The antibody fragment in this study covers a patch of beta strands and adjoining loops on a DUF2188 domain-containing protein from Caulobacterales. The patch mixes hydrophobic side chains, including a tryptophan, with arginines and acidic groups.

Target sequence: MDVEKPTAMQIIVAWRDNKWVVLRNTTEVGAYAYRMHAMDMARTLSAEAQADGLECYMLVREQNGRWEEYPCPKP

Starting Fv, with its VH and VL domains: VH: EVQLVQSGAEVKKPGSSVKVSCKASGYIFDLNVFHWVRQAPGQGLEWIGEIINIDGFNNYNQKFKDRATLTVDKSTSTAYMELSSLRSEDTAVYYCARQEIGRNGHPRFDIWGQGTLVTVSS VL: DIQMTQSPSSVSASVGDRVTITCKASQGDSDNYAWYQQKPGKSPKLLIYAEDNLQSGVPSRFSDSGSGTDFTLTISSLQPEDFATYFCQQNVDNNNTFGGGTKVEIK

Predicted structure:
């Protein structure tokens, strides 16, 4: 089963190297000291996806190595 | 059910590179994190890095960051680990392993490949 | 590297014995650990992960406990198939780190 979403924006919010890194698809768009600020960027990206008519989903890697999928945050 | 099948054993000279493959079958390739772990003879397990198979996100153990490259080929459901500038201490069995993304996405490796022996000798 | 100290390095035990294996992480938190069993020539096999979550097919004689950076694996009554090497694993300092292993062997 292919769960890849070729007409969607994927947002990644991930703890890596002591920062919260945010990626739009495969492109890093920011790195933040606090998770809340990374989530602010994710909301901005979600607004861009909405404006472009794209479906959106978010993957989050927590500090403890857990990975979870969420719907994109509401702008 | 996911099964992970790795490429065959390799013998390499110091200074060269090796690329080990890990084919996932039986399927849900997406929503998995693929990890690479090695085990030198008679030694414990050492984590090399992780890659998400959806978008190519990579995270590495700092020890390997400048020599290891993790990639995926979604069309063949295959993950790859390349290790460059090989040394004799890189002789080990290299494993791929899977972590589920989702509701219980604890960093646990519930499915492992069979391992690939890489021998580095002069 | 951030250390994961696993003890003992080996234990000689008889069938029916209670065996306890301990890992201490230099940092991290107690809800992201796992325990693996490995037999010679085989891949590691996940046994149990944080908060006593047994992997499907793993017998109930295996249990875990954890507090802060300390975790234990307990085999309540050792069986012949349990003679193997055991490894703990935790995400520590943004890396997955494994303990050095504990070889459980026949006395």

All structures here are computed, and each verdict rests on a predicted assessment of the interface, not a measured affinity. Each candidate adds mutations to the baseline, the best design so far. Antibody residues are marked VH or VL and numbered sequentially along each chain; all others belong to the target.

## Candidate 1: Both CDR3 loops

With glycine in place of VH Asn104, tyrosine in place of VH His106 and glycine in place of VL Asn94, predicted binding is about the same. VH Tyr106 rests against target Arg66, while VH Gly104 makes little contact. VL Gly94 trades packing on target Trp15 and Arg16 for backbone hydrogen bonds to Arg61 and Gln63. Gains and losses may cancel, and the starting design remains the baseline.

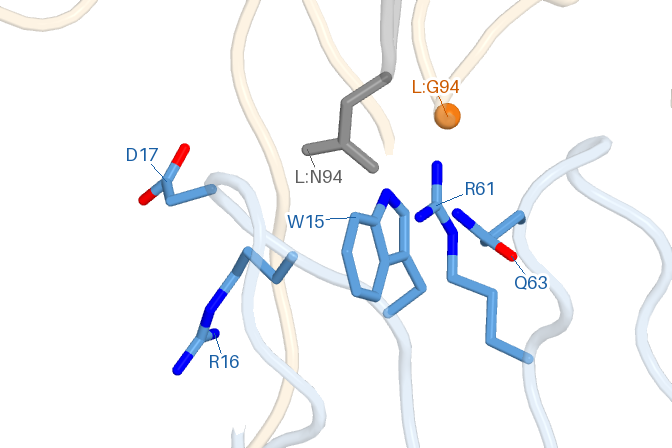
Glycine (orange) in place of VL Asn94 (gray), with target residues including Trp15, Arg16, Arg61 and Gln63 in blue. In every panel, a dashed line is a polar contact in that particular model; the description keeps to bonds found in a majority of the models.

## Candidate 2: VH 31 and 57

Arginine in place of VH Leu31 and leucine in place of VH Phe57 give a design predicted to bind worse. The arginine forms a salt bridge with target Glu69, but the leucine loses the ring's contacts with Ala14 and Trp67. A hydrogen bond to target Arg16 and a salt bridge to Asp17 also disappear, suggesting that the ring helps seat CDR-H2.

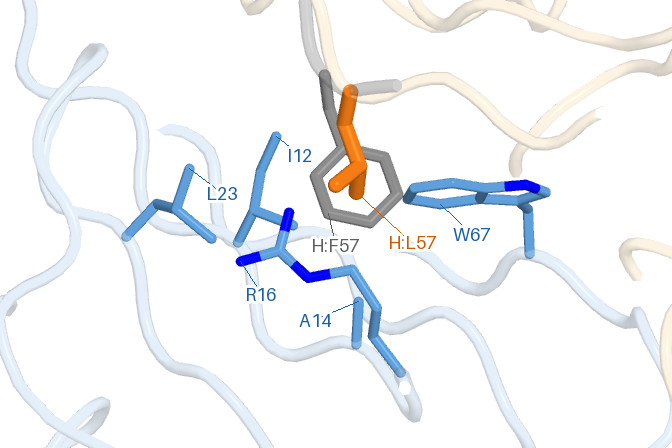
Leucine in place of VH Phe57, beside target Ile12, Ala14, Arg16 and Trp67.

## Candidate 3: VH 31 and 106, VL 94

Combining arginine in place of VH Leu31, tyrosine in place of VH His106 and glycine in place of VL Asn94 leaves predicted binding essentially unchanged. The arginine pairs with target Glu69, the tyrosine meets Arg66, and the glycine again exchanges packing for backbone bonds. The new contacts bring no net benefit, so the baseline stays.

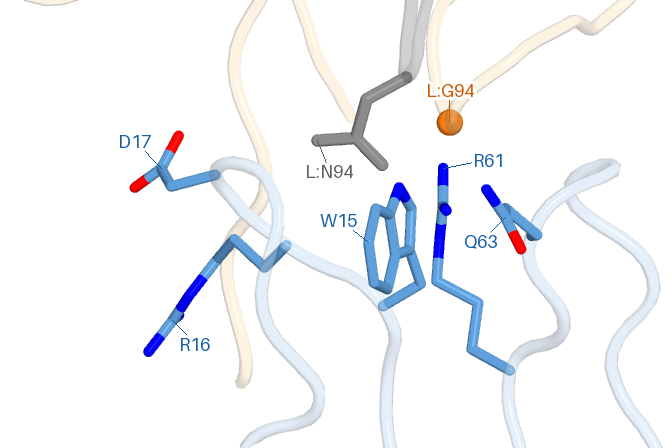
Glycine in place of VL Asn94, near target Trp15, Arg16, Arg61 and Gln63.

## Candidate 4: VH 55 and 99

Threonine in place of VH Asp55 and valine in place of VH Gln99 make no clear difference to predicted binding. The threonine settles against target Gln10, Ile12 and Asn25. Valine's nonpolar side chain cannot keep glutamine's hydrogen bond to target Gly65, and other CDR-H3 contacts fall away, perhaps offsetting the new packing.

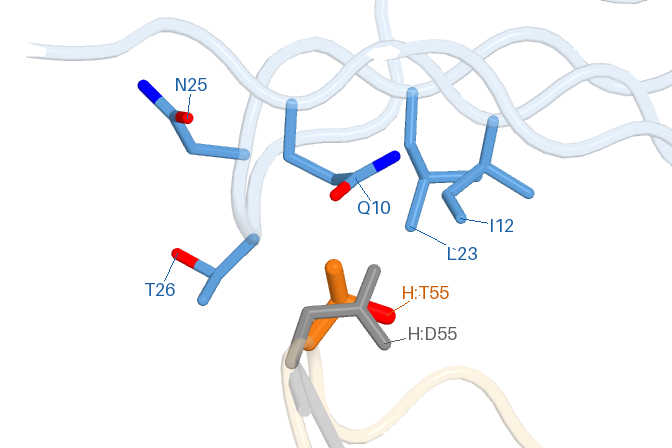
Threonine in place of VH Asp55, with target Gln10, Ile12 and Asn25.

## Candidate 5: VH 102, VL 91 and 94

This candidate has arginine in place of VH Gly102, leucine in place of VL Asn91 and glycine in place of VL Asn94, and it is predicted to bind better. VH Arg102 swaps a backbone bond to target Trp67 for a salt bridge with Glu69. VL Leu91 covers target Asn64 and Gly65 as asparagine did, while VL Gly94 only grazes Arg61.

Charge pairing and a more hydrophobic contact are plausible contributors, though neither is tested alone. All three mutations enter the baseline.

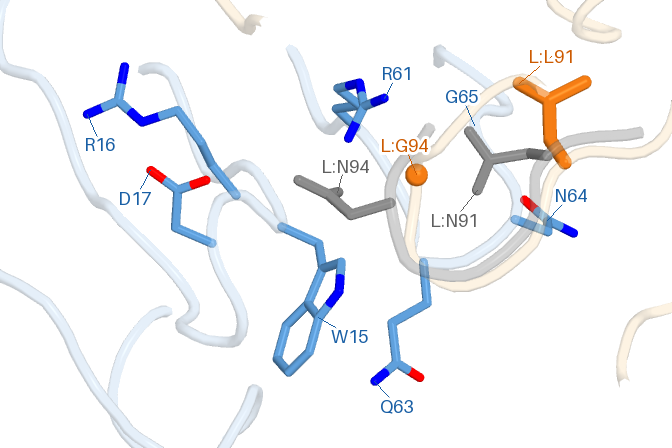
Glycine in place of VL Asn94 and leucine in place of VL Asn91, near target Arg16, Arg61, Asn64 and Gly65.

## Candidate 6: VH 30, 52 and 54

With threonine in place of VH Asp30, leucine in place of VH Ile52 and serine in place of VH Ile54, predicted binding improves. In the baseline, VH Ile52 lies against target Trp67 alone; leucine, which branches farther from the backbone, also reaches Ile12 and Leu59. VH Ser54 hydrogen-bonds to target Gln10, and VH Thr30 makes no lasting contact. The CDR-H2 pair seems the likelier cause, but all three are carried forward.

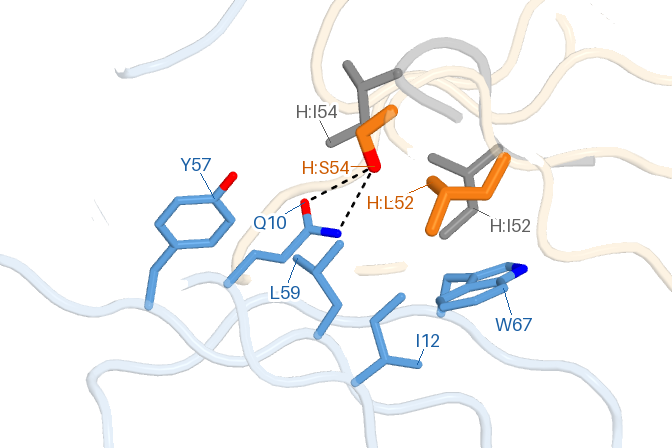
Leucine in place of VH Ile52 and serine in place of VH Ile54, with target Gln10, Ile12, Leu59 and Trp67.

## Candidate 7: VH 57 and 105, VL 93

Next come leucine in place of VH Phe57, threonine in place of VH Gly105 and glycine in place of VL Asp93. The result is predicted to bind worse. VH Thr105 adds hydrogen bonds to target Arg66 and Trp67, and VL 93 remains peripheral. The leucine, however, gives up target Ala14 and Leu23, which may outweigh those additions.

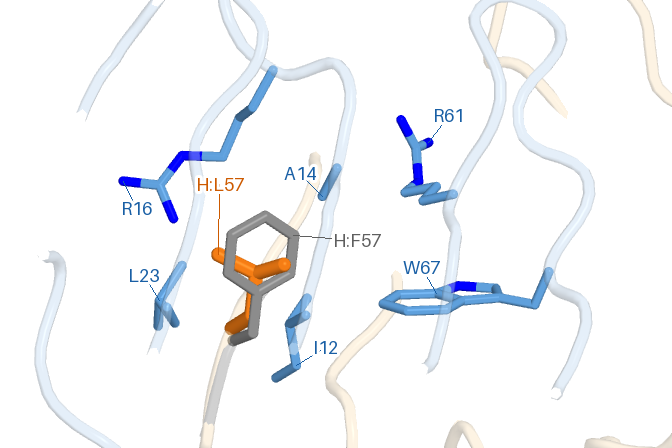
Leucine in place of VH Phe57, among target Ala14, Arg16, Leu23 and Trp67.

## Candidate 8: VH 52 and 58, VL 93

A design with phenylalanine in place of VH Leu52, glutamine in place of VH Asn58 and tyrosine in place of VL Asp93 is predicted to bind far worse. It cannot be placed reliably on the target, so its contacts are unknown. A ring might crowd the space where leucine meets target Ile12, Leu59 and Trp67, but that is conjecture.

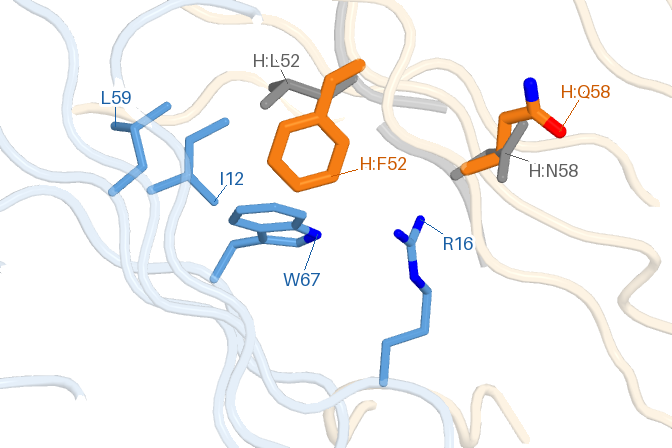
Phenylalanine in place of VH Leu52 and glutamine in place of VH Asn58, overlaid on the baseline pose beside target Ile12, Arg16, Leu59 and Trp67.

## Candidate 9: VH 57 and 103, VL 94

Leucine in place of VH Phe57, tyrosine in place of VH Arg103 and serine in place of VL Gly94 make predicted binding far worse. The leucine loses target Ala14, Arg16 and Trp67, and the serine drops backbone bonds to Arg61 and Gln63. The salt bridge to target Asp17 goes too. New contacts, including the tyrosine's with Glu69, apparently cannot compensate.

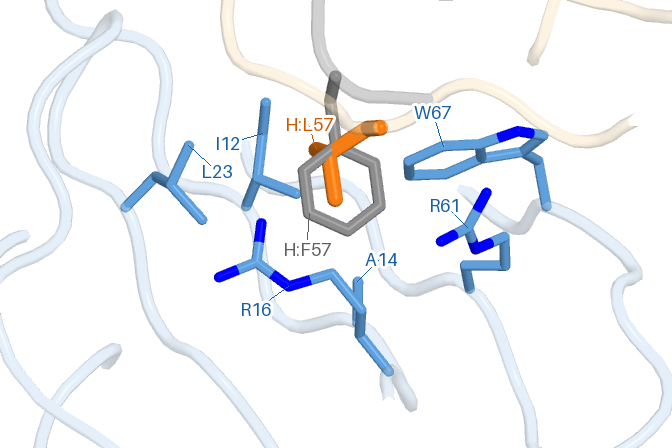
Leucine in place of VH Phe57, with target Ile12, Leu23, Arg61 and Trp67.

## Candidate 10: VH 57 and VL 32

Pairing leucine in place of VH Phe57 with aspartate in place of VL Asn32 yields worse predicted binding. The aspartate turns a hydrogen bond with target Arg66 into a salt bridge, while the leucine loses Ala14 and Leu23. Every candidate with this leucine has fallen behind despite different partners, which suggests that this surface suits a broad aromatic ring.

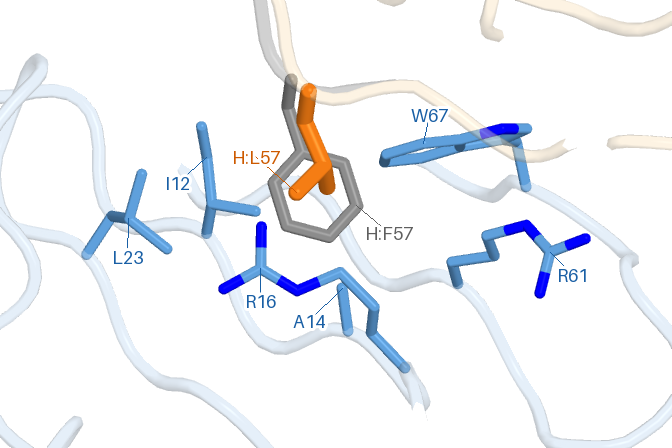
Leucine in place of VH Phe57, near target Ala14, Arg16, Leu23 and Trp67.

## Candidate 11: VH 27 and 101, VL 29

With aspartate in place of VH Tyr27, valine in place of VH Ile101 and tyrosine in place of VL Asp29, the antibody is predicted to bind worse. VH 27 loses its contact with target Asp2, and VL Tyr29 finds no steady partner. VH Val101 retains target Leu59, Trp67, Glu68 and Glu69, though with one carbon fewer it may fit less snugly. The contacts single out no cause.

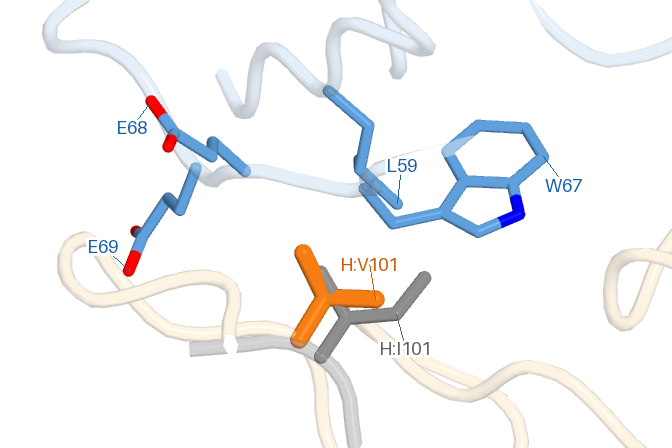
Valine in place of VH Ile101, with target Leu59, Trp67, Glu68 and Glu69.

## Candidate 12: VH 31 and 55

Arginine in place of VH Leu31, together with alanine in place of VH Asp55, is predicted to bind better. The arginine leaves target Leu59, stays against Tyr57 and forms a salt bridge with Glu69. The alanine only brushes the surface where aspartate met target Thr26, and VL Asp31 gains a salt bridge to target Arg66.

The same arginine brought no overall gain in candidates 2 and 3, so the benefit may depend on its new surroundings or on removing a charge near hydrophobic target Ile12 and Leu23. Both mutations join the baseline.

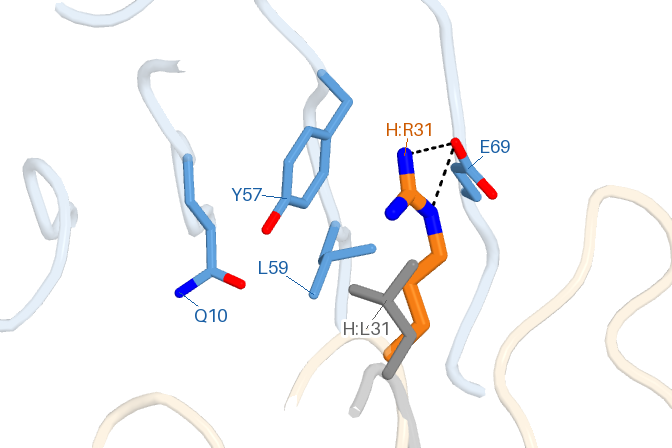
Arginine in place of VH Leu31, beside target Tyr57, Leu59 and Glu69.

## Candidate 13: VH 52 and 105, VL 31

Histidine in place of VH Leu52, aspartate in place of VH Gly105 and threonine in place of VL Asp31 produce a large drop in predicted binding. The histidine keeps leucine's neighbors but puts a polar ring among hydrophobic groups. The aspartate loses a backbone bond to target Glu68, whose like charge may repel it, and the threonine gives up the Arg66 salt bridge. These effects cannot be separated here.

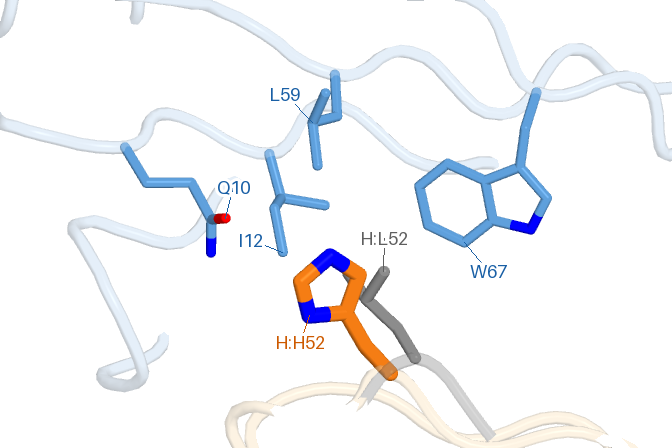
Histidine in place of VH Leu52, among target Ile12, Leu59 and Trp67.

## Candidate 14: VH 105 and 106

With serine in place of VH Gly105 and tyrosine in place of VH His106, predicted binding holds level. The serine bonds to the backbone of target Trp67, replacing glycine's bonds to Arg66 and Glu68, and the tyrosine has no stable contact. It looks like an even exchange, and neither mutation is kept.

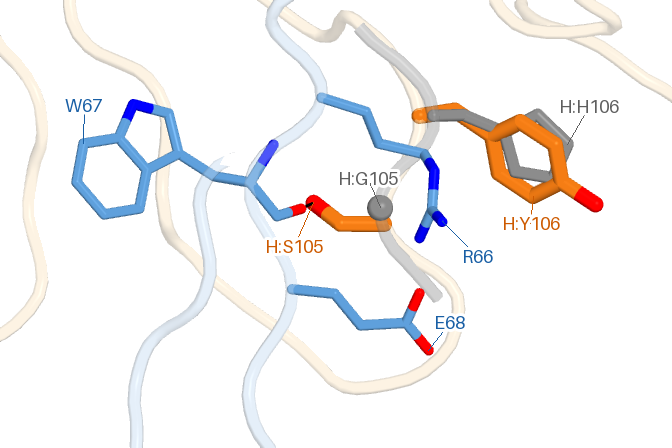
Serine in place of VH Gly105 and tyrosine in place of VH His106, near target Arg66, Trp67 and Glu68.

## Candidate 15: VH 30, 50 and 52

This design carries phenylalanine in place of VH Thr30, isoleucine in place of VH Glu50 and valine in place of VH Leu52, and is predicted to bind far worse. Isoleucine can make neither glutamate's salt bridge to target Arg61 nor its hydrogen bond to Trp67. Valine falls short of Ile12 and Leu59. The phenylalanine's packing on target Glu4 and Tyr57 seems a poor return for these central losses.

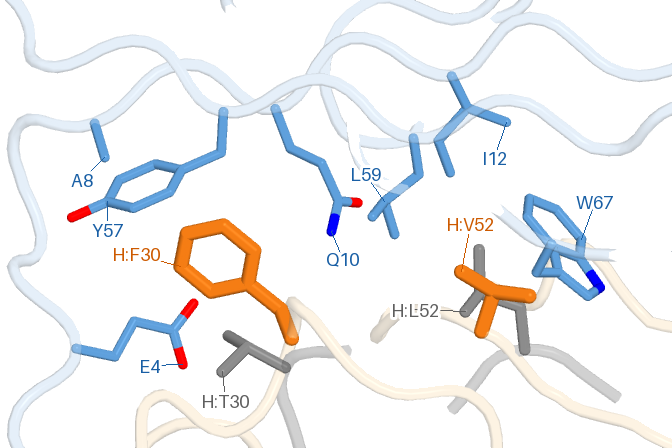
Valine in place of VH Leu52 and phenylalanine in place of VH Thr30, with target Glu4, Ile12, Tyr57, Leu59 and Trp67.

## Candidate 16: VH 106 and VL 31

Tyrosine in place of VH His106 and leucine in place of VL Asp31 leave predicted binding much as it was. Both new side chains only skim target Arg66, and the aspartate's salt bridge is gone. That bridge therefore looks dispensable, which points toward the VH mutations as the trouble in candidate 13. The baseline stands.

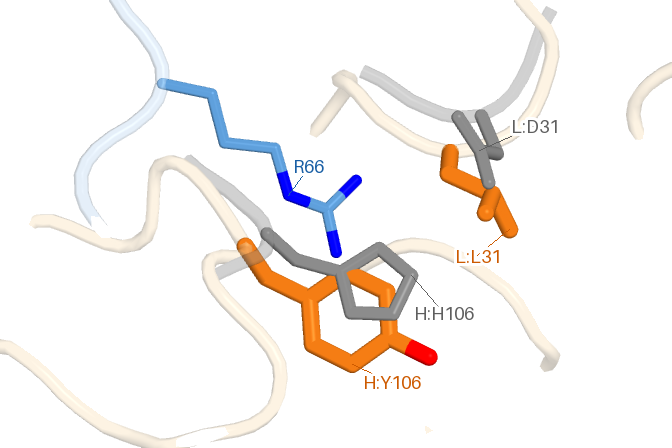
Leucine in place of VL Asp31 and tyrosine in place of VH His106, beside target Arg66.

## Candidate 17: VH 52 and 54, VL 94

Given asparagine in place of VH Leu52, glycine in place of VH Ser54 and proline in place of VL Gly94, the design is predicted to bind worse. Polar asparagine loses target Ile12 and Leu59, and glycine has no hydroxyl to offer Gln10. Proline, rigid and lacking a backbone NH, rests on target Asn64 and Gly65 without the former hydrogen bonds. Each loss could contribute.

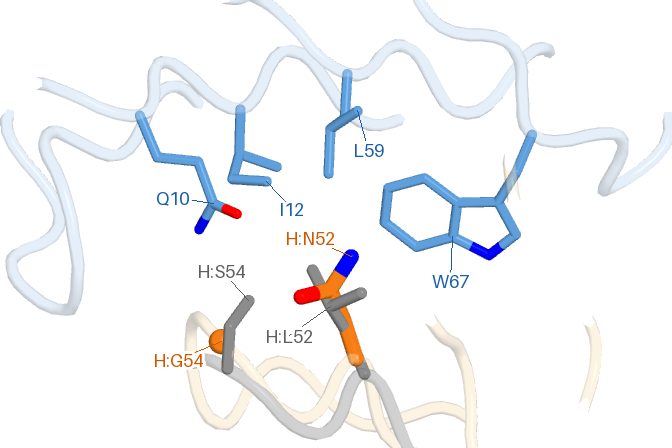
Asparagine in place of VH Leu52 and glycine in place of VH Ser54, with target Gln10, Ile12, Leu59 and Trp67.

## Candidate 18: VH 58 and 106, VL 91

Glutamate in place of VH Asn58, threonine in place of VH His106 and tyrosine in place of VL Leu91 lead to far worse predicted binding. VH 58 loses its backbone bond to target Arg16, while VH 106 stays marginal. The tyrosine adds a hydrogen bond to target Gly65, yet contacts with Arg61, Trp67 and Glu69 vanish elsewhere, possibly because its bulk shifts the interface.

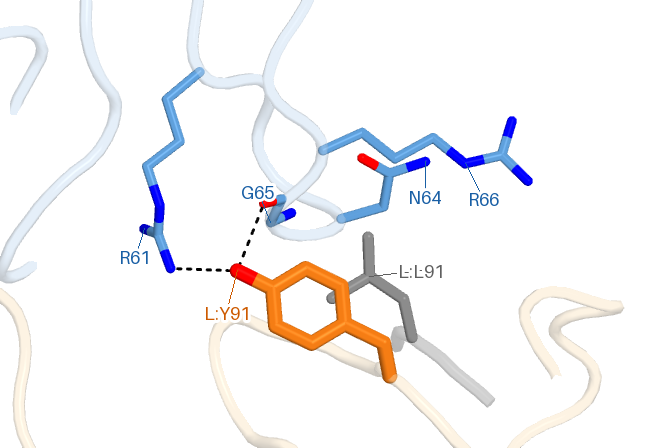
Tyrosine in place of VL Leu91, near target Arg61, Asn64, Gly65 and Arg66.

## What this target wants

The best design is candidate 12, which also carries the mutations of candidates 5 and 6 and is predicted to bind far better than the start, with a confidently modelled interface.

Final sequence: VH: EVQLVQSGAEVKKPGSSVKVSCKASGYIFTRNVFHWVRQAPGQGLEWIGEILNSAGFNNYNQKFKDRATLTVDKSTSTAYMELSSLRSEDTAVYYCARQEIRRNGHPRFDIWGQGTLVTVSS VL: DIQMTQSPSSVSASVGDRVTITCKASQGDSDNYAWYQQKPGKSPKLLIYAEDNLQSGVPSRFSDSGSGTDFTLTISSLQPEDFATYFCQQLVDGNNTFGGGTKVEIK

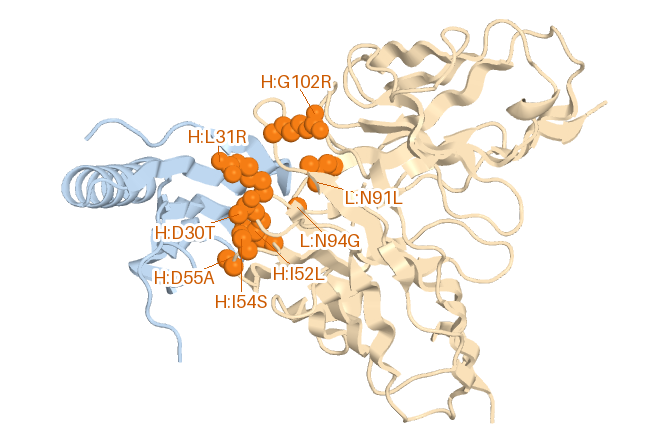
The final complex, with the target pale blue, the antibody pale orange and side chains that differ from the start as orange spheres.

The predictions favor hydrophobic cover around target Trp67: valine at VH 33, leucine at VH 52, phenylalanine at VH 57 and isoleucine at VH 101. Polar partners surround this core. VH Glu50 pairs with target Arg61, VH Ser54 bonds to Gln10, and the backbone of VH Asn58 holds Arg16.

Toward target Glu69, the favored design places arginines at VH 31 and 102, the first forming a salt bridge and the second ultimately bonding through its backbone. Along target Arg61 to Arg66, it uses leucine at VL 91 for packing and glycine at VL 94 for backbone bonds. VH 106 and VL 31 appear more tolerant.

Because the mutations come in groups, the warnings are inferences. The predictions argue against leucine at VH 57, against smaller, polar or aromatic residues at VH 52, and more tentatively against removing the acid at VH 50. Above all, they favor keeping the central packing intact over adding contacts at the rim.